Residue replacements in a nanobody designed against an excisionase family DNA binding protein

Target, excisionase family DNA binding protein from Rhodobacterales: MEQFDDMLTPREWCKKLQKSGAIISERALRTKAREHGQFYALGRAMMLSADHVEKLLTLDAANSKRAD

Starting nanobody (VHH), numbered sequentially along the chain: DVQLVESGGGLVQPGGSLRLSCAASGRTTITYATGWFRQAPGKAREFVVAIRLLGRTDDAVSLEGRFTISRDNAKNTVYLQINSLRPEDTAVYYCASVQYYTDGSLSDESIYDYWGQGTLVTVSS

Computed backbone of the complex, before any changes:
């Protein structure tokens, strides 16, 4: 059941991304996720899939604004 | 602007192995996906395999796992390992990349913004 192996909190994602050399704050990731609706809620926790994170880190700001 | 340069092509015998490299330069800080395509003589270009930002991969099922993609972020280089080479694997191999998220399939060559010039792999009998 591979659909759950990528589900992490923004904090967990930030730790994982820092180990790979990427730098993004937990606050920035949460803000982007809410702005673009790219998250799942589990109770009060925000959960992000790998798909969510890949999208959020590679959004083209000009195209995103034009897509609304 | 991103420039992609493939290398590692050559003449190999059936059953052999080869590793191709795709070195990226220019504005490469964020890349959503990098893929490999190939074009055999007289045939349409076809999808081989792709790797996403977080290391997940998408591969063409018909290639039976003989093609493995990997990435070295420190060198801005993506690799294609080709094992158990067959004469039908003879083709020009191209790497391609897309910097920004897209809804399109990674197997669809039209989503890729940047392409290398290709490297020839010849599998002789």
């Amino acid at each position: 059941m591979e659909q759950f192996d990528d589900m992490l909190t923004p904090r967990e994602w930030c730790k994982k991304l820092q180990k790979s050399g990427a730098i993004i704050s937990e606050r920035a990731l949460r803000t982007k996720a809410r702005e673009h609706g790219q998250f799942y809620a589990l109770g009060r926790a925000m959960m992000l899939s790998a798909d969510h994170v890949e999208k959020l880190l590679t959004l083209d700001a000009a195209n995103s604004k034009r897509a609304d | 602007d991103v420039q992609l340069v493939e290398s590692g092509g050559g003449l190999v015998q059936p059953g052999g192995s080869l590793r191709l490299s795709c070195a990226a330069s220019g504005r490469t800080t964020i890349t959503y996906a990098t893929g490999w395509f190939r074009q055999a003589p007289g045939k349409a270009r076809e999808f081989v395999v792709a790797i996403r930002l977080l290391g997940r991969t998408d591969d063409a099922v018909s290639l039976e796992g003989r093609f493995t993609i990997s990435r070295d972020n420190a060198k801005n280089t993506v690799y294609l390992q080709i094992n158990s080479l067959r004469p039908e694997d003879t083709a020009v191999y191209y790497c391609a990349s897309v910097q920004y998220y897209t809804d399109g399939s990674l197997s669809d060559e039209s989503i890729y913004d940047y392409w290398g010039q290709g490297t020839l792999v010849t599998v002789s009998s």

All structures and effects on binding were computed by modelling the interface, and none was measured.

(1) The first mutant of the starting design, the initial template, carried asparagine in place of Tyr32 (CDR1), phenylalanine in place of Leu53 and asparagine in place of Arg56 (both CDR2). On the target, Tyr32 had touched Thr58, Leu53 had touched Glu54 and Leu57, and Arg56 had lain against Ala50 while forming salt bridges with Asp51 and Glu54. The mutant was predicted to be strongly affinity-lowering. It could not be placed reliably on the target. Losing a positive charge beside acidic residues plausibly contributed, although the replacements were not separated.

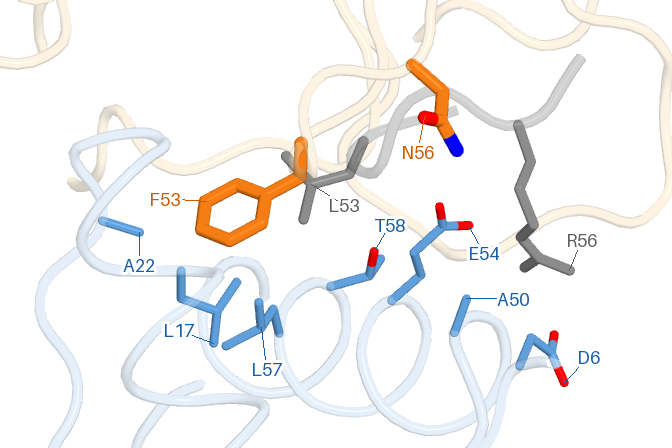
Phe53 and Asn56 near target Ala50, Glu54 and Leu57, with old side chains gray, new ones orange and target residues blue. Here and below, any dashes link polar atoms that lie close in one sampled model; the text counts only contacts that most of the models share.

(2) This mutant had tyrosine in place of Leu53, alanine in place of Leu54 (CDR2) and phenylalanine in place of Tyr101 (CDR3). Leu53 had contacted target Glu54 and Leu57, and Leu54 had nestled among target Trp13, Ala50, Val53 and Glu54. Tyr101 had rested on target Lys55 and Thr58, with backbone hydrogen bonds to the latter. The predicted result was a large regression from the template. No dependable binding mode emerged. Alanine would fill little of the mostly nonpolar space occupied by Leu54, which was one possible cause.

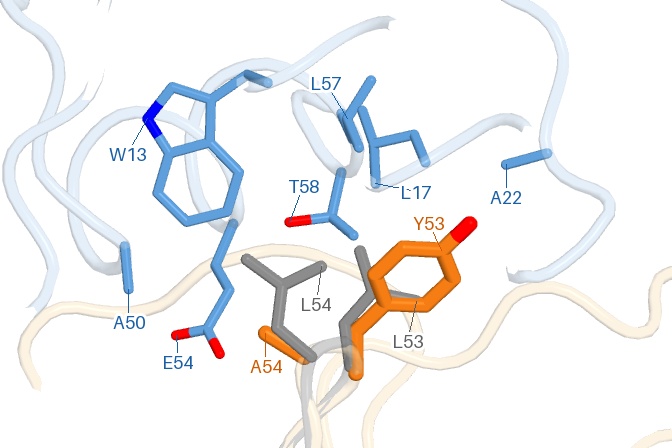
Ala54 and Tyr53, laid onto the earlier design's pose, near target Trp13, Ala50, Glu54 and Leu57.

(3) Leucine was introduced alone in place of Tyr32, which had touched target Thr58. Predicted binding deteriorated sharply. The modelled complex was too uncertain for contacts to be assigned. Because leucine is also hydrophobic, the result suggested that the position depended on the size or flat shape of the ring.

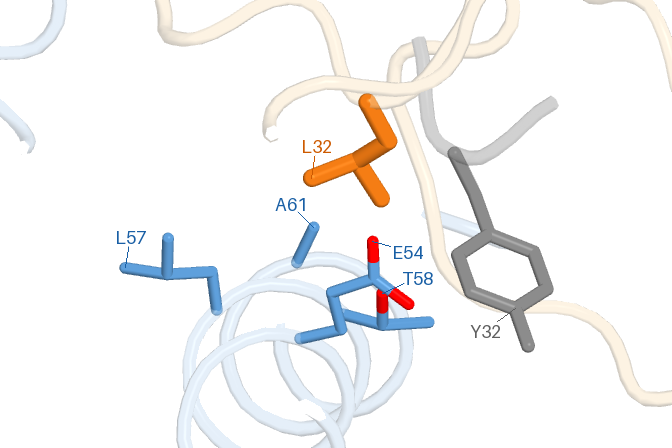
Leucine in place of Tyr32, with target Glu54, Leu57, Thr58 and Ala61.

(4) Valine in place of Ile30 (CDR1) was combined with methionine in place of Leu53 and phenylalanine in place of Tyr101. On the target, Ile30 had contacted Thr58, Leu53 had contacted Glu54 and Leu57, and Tyr101 had contacted Lys55 and Thr58. Binding was expected to be weaker than the template's. The nanobody's position on the target was left uncertain. Each replacement was chemically conservative, and the loss could not be traced to any one of them.

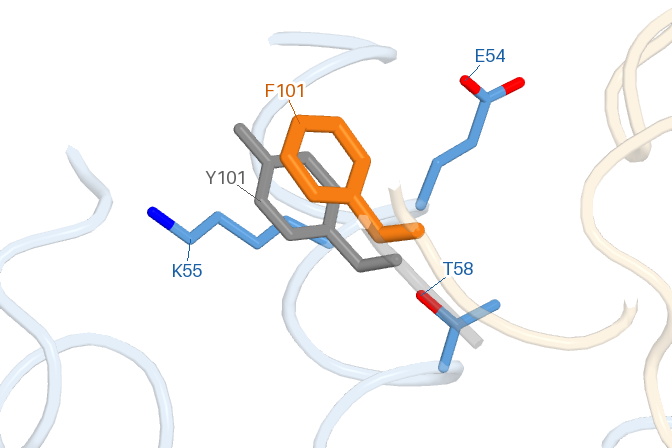
Phenylalanine in place of Tyr101, with target Glu54, Lys55 and Thr58.

(5) Valine was put in place of Tyr32, the CDR1 residue lying against target Thr58. With this replacement, the modelled complex weakened greatly. No trustworthy arrangement of the chains was found. Valine, like leucine, lacks a broad aromatic face, which may have been needed to cover the target helix or support the neighbouring nanobody loops.

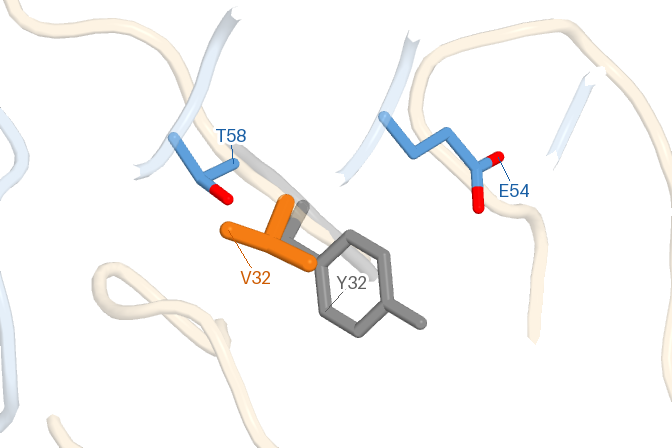
Valine in place of Tyr32, with target Glu54 and Thr58.

(6) Tyrosine was evaluated in place of Ile30, which had also touched target Thr58. This nanobody was predicted to bind about as strongly as the template, which was retained. Tyr30 formed a hydrogen bond to the backbone of target Ile23 and leaned on Ala61. The position apparently had room for a larger residue, but the new contacts may only have offset the one given up.

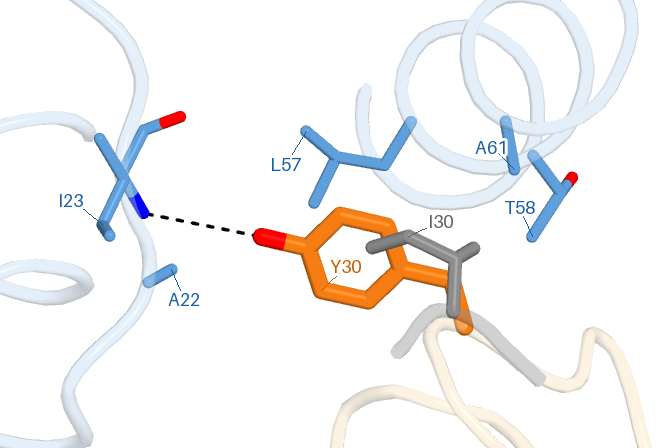
Tyrosine in place of Ile30, with target Ile23, Thr58 and Ala61.

(7) This mutant carried aspartate in place of Tyr101, whose side chain had covered target Lys55 and Thr58 while its backbone hydrogen-bonded to Thr58. The replacement was classed as strongly affinity-lowering in the prediction. No credible pose was obtained. Although aspartate might have paired with Lys55, the result suggested that a large ring against this helix mattered more than a complementary charge.

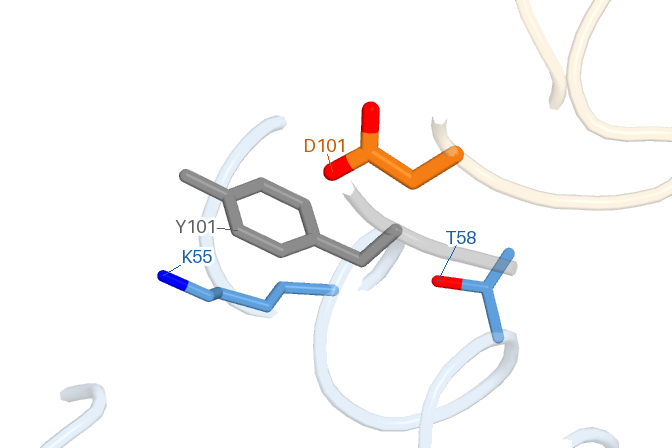
Aspartate in place of Tyr101, with target Lys55 and Thr58.

(8) Adjacent CDR3 positions received tyrosine in place of Gln99, arginine in place of Tyr100 and tryptophan in place of Tyr101. On the target, Gln99 had only grazed Thr58, Tyr100 had touched Leu59 and Asp60, and Tyr101 had engaged Lys55 and Thr58. The mutant was a predicted improvement and became the template. The nanobody shifted, and Tyr99 met target Asn63. Arg100 lay along target Leu59, Ser64 and Arg66, hydrogen-bonded to the backbone of Leu59 and Arg66, and formed a salt bridge with Asp68. Trp101 kept the Lys55 contact and the backbone bonding to Thr58, and its backbone also bonded to target Arg66. Nanobody Val2, Arg27 and Thr29 gained contacts with Asn63. The benefit probably came from engaging the target's C-terminal tail, although this mutant could not apportion it among the replacements.

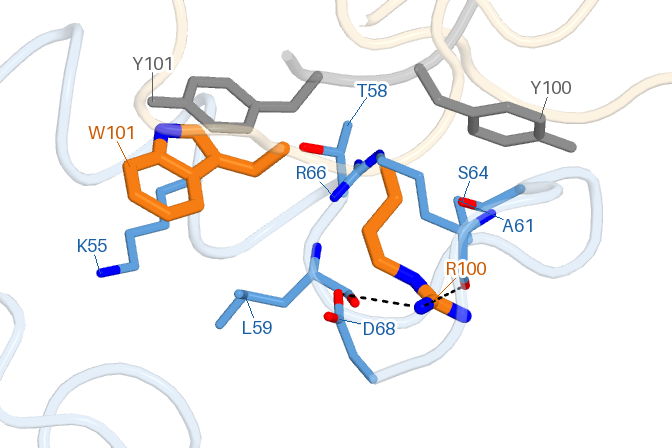
Arg100 and Trp101, with target Lys55, Thr58, Leu59, Ser64, Arg66 and Asp68.

(9) Isoleucine was put in place of Leu54, which had sat among target Trp13, Ala50, Val53 and Glu54, its backbone hydrogen-bonded to Glu54. Computed binding deteriorated severely. The mutant had no well-defined position on the target. Isoleucine matches leucine in size but branches nearer the backbone, so the site probably selected for shape as well as hydrophobic bulk. This was also consistent with the alanine-containing mutant 2.

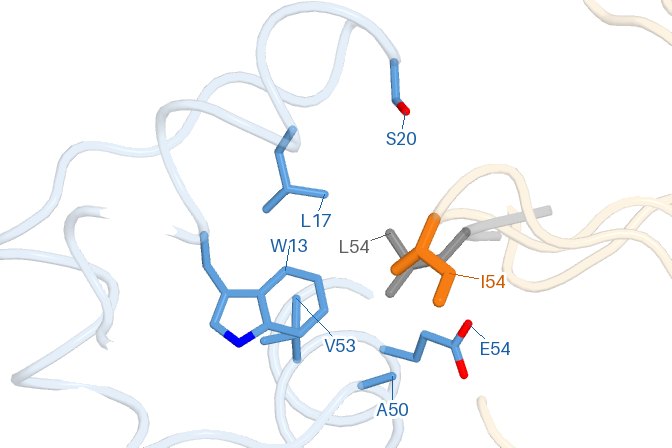
Isoleucine in place of Leu54, with target Trp13, Ala50, Val53 and Glu54.

(10) Threonine was introduced in place of Asp113 (CDR3), which had touched target Ser64 and Lys65 and hydrogen-bonded with the latter. The mutant was expected to bind more weakly than the template. Thr113 made no persistent contact with the target. Nanobody Val2 and Tyr99 also lost target Asn63, and Arg100 lost Ser64. The aspartate, an acidic hydrogen-bond acceptor beside a basic stretch, had probably helped hold the tail where other residues could reach it.

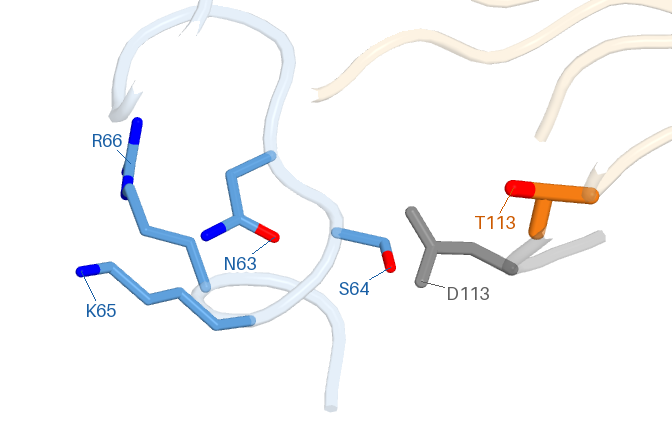
Threonine in place of Asp113, with target Asn63, Ser64, Lys65 and Arg66.

(11) This mutant had arginine in place of Gly104 (CDR3), which had made no lasting contact with the target. The complex was predicted to strengthen, and the mutant became the template. Arg104 lay near target Arg66, a normally unfavorable pairing of like charges. The backbone of nanobody Ile111 gained a hydrogen bond to Arg66, while Val2 lost target Asn63, Arg100 its bond to the Leu59 backbone, and Asp113 its backbone bond to Lys65. These contacts did not clearly explain the gain, although replacing a flexible glycine may have steadied the loop.

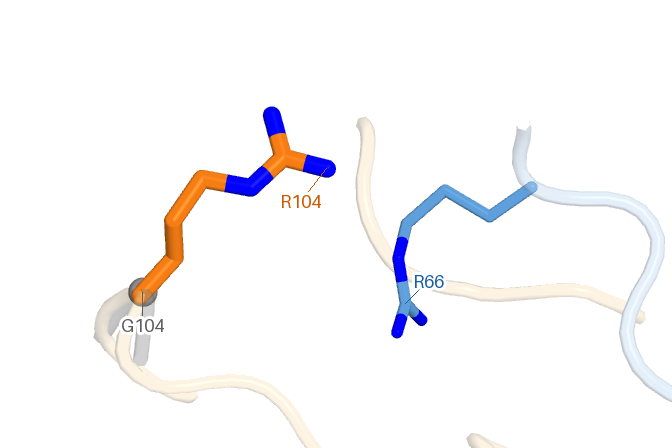
Arginine in place of Gly104, with target Arg66.

(12) Serine was evaluated in place of Thr29 (CDR1), which had rested against target Asn63. The nanobody was computed to bind about as strongly as the template, and the replacement was not kept. Ser29 formed a hydrogen bond with Asn63. Either small hydroxyl-bearing residue apparently suited this polar neighbour.

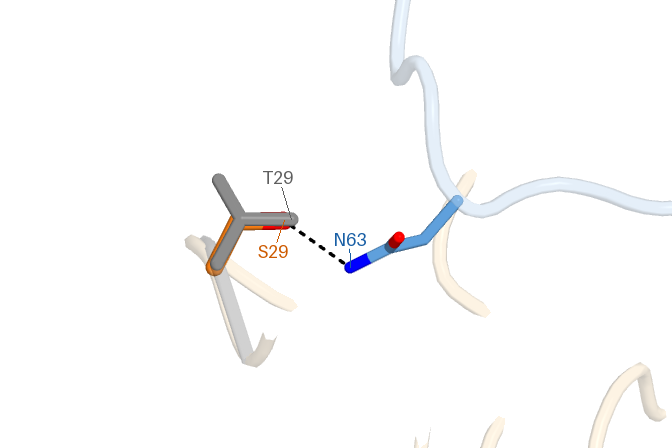
Serine in place of Thr29, with target Asn63.

(13) Phenylalanine was put in place of Tyr32, which in this template touched target Glu54 and Thr58. The replacement was predicted to be affinity-preserving and was not carried forward. Phe32 retained both contacts. Taken with the leucine and valine mutants, made on the starting template, this suggested that the ring mattered and the hydroxyl was dispensable.

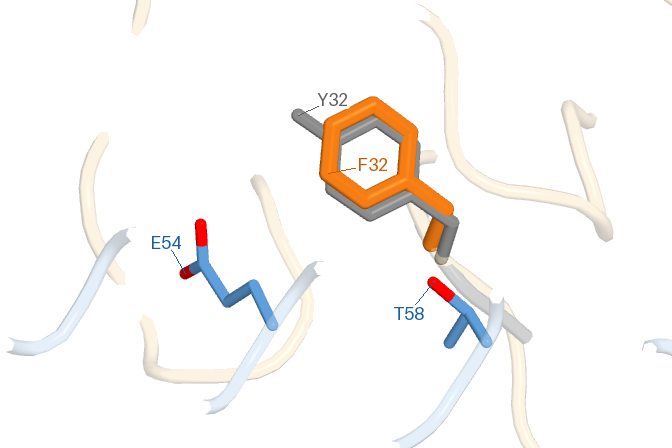
Phenylalanine in place of Tyr32, with target Glu54 and Thr58.

(14) This mutant carried histidine in place of Arg27 (CDR1), whose backbone had hydrogen-bonded to target Asn63. The prediction showed essentially no change from the template, which was retained. His27 made the same bond. A contact made through the main chain would plausibly depend little on the side chain.

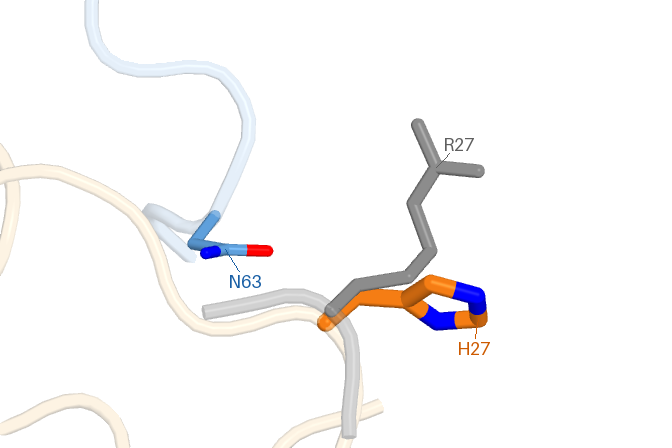
Histidine in place of Arg27, with target Asn63.

(15) Glutamine was introduced in place of Arg100, which had touched target Leu59 and Ser64, hydrogen-bonded with Arg66 despite their like charges, and formed a salt bridge with Asp68. Modelled binding deteriorated markedly. The pose shifted, and Gln100 touched only target Ala62. Nanobody Arg27 and Tyr99 lost target Asn63, and Trp101 lost its backbone-to-backbone bond with Thr58. Shorter and uncharged, glutamine could not reproduce the salt bridge, which suggested that arginine's reach and charge anchored the tail.

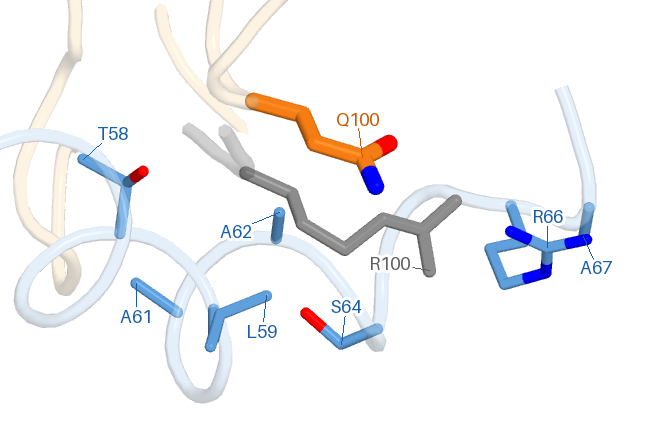
Glutamine in place of Arg100, with target Leu59, Ala62, Ser64 and Arg66.

(16) Serine in place of Thr29 and phenylalanine in place of Tyr32 were combined with alanine in place of Ser107 (CDR3). Thr29 had touched target Asn63, Tyr32 had touched Glu54 and Thr58, and Ser107 had made no consistent target contact. Binding was expected to be on par with the template's, and the template was kept. Ser29 hydrogen-bonded to Asn63, Phe32 preserved the ring contacts, and Ala107 likewise did not engage the target. Replacements that were neutral separately showed no evident benefit together.

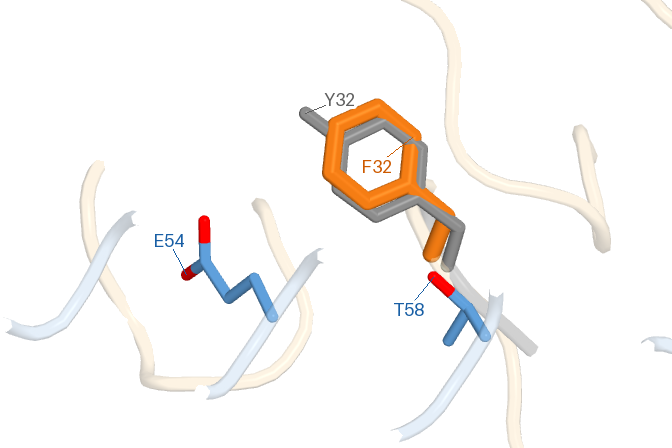
Phenylalanine in place of Tyr32 in the combined mutant, with target Glu54 and Thr58.

The best design overall was mutant 11, which carried Tyr99, Arg100, Trp101 and Arg104. It was predicted to bind far better than the starting nanobody, although confidence in its modelled interface was only moderate.

Final nanobody: DVQLVESGGGLVQPGGSLRLSCAASGRTTITYATGWFRQAPGKAREFVVAIRLLGRTDDAVSLEGRFTISRDNAKNTVYLQINSLRPEDTAVYYCASVYRWTDRSLSDESIYDYWGQGTLVTVSS

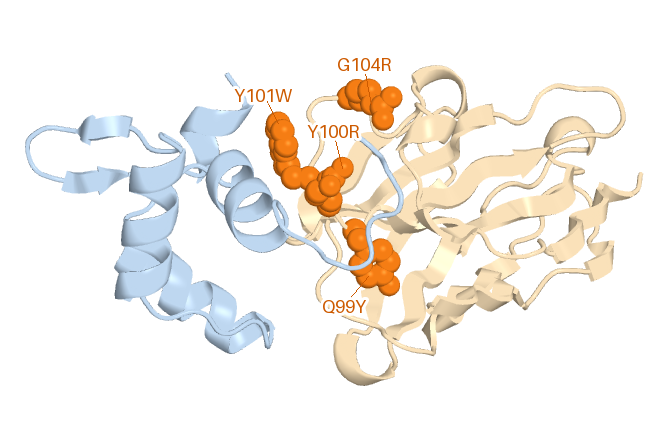
The whole final complex, with the target pale blue, the nanobody pale orange and side chains that differ from the start as orange spheres.

The predictions favored a nanobody that held both the target's helical surface and its C-terminal tail. On the helical surface, they favored leucine at nanobody position 54, against target Trp13, Ala50 and Val53, and an aromatic ring at position 32, against Glu54 and Thr58. Position 101 was best served by a large aromatic residue over target Lys55, with its backbone bonded to Thr58. Nanobody Arg52 and Arg56 complemented the acidic target Asp51 and Glu54, and Leu53 covered Leu57, but none was tested alone.

On the tail, the predictions favored arginine at nanobody position 100, reaching target Asp68, and aspartate at 113, beside Ser64 and Lys65. Arginine at 104 helped for reasons that remained unclear, and Tyr99 contacted target Asn63 without being tested separately. Positions 27, 29 and 30 tolerated the single replacements tried. The predictions argued against leucine or valine at 32, isoleucine at 54, aspartate at 101, and loss of the charged side chains at 100 and 113.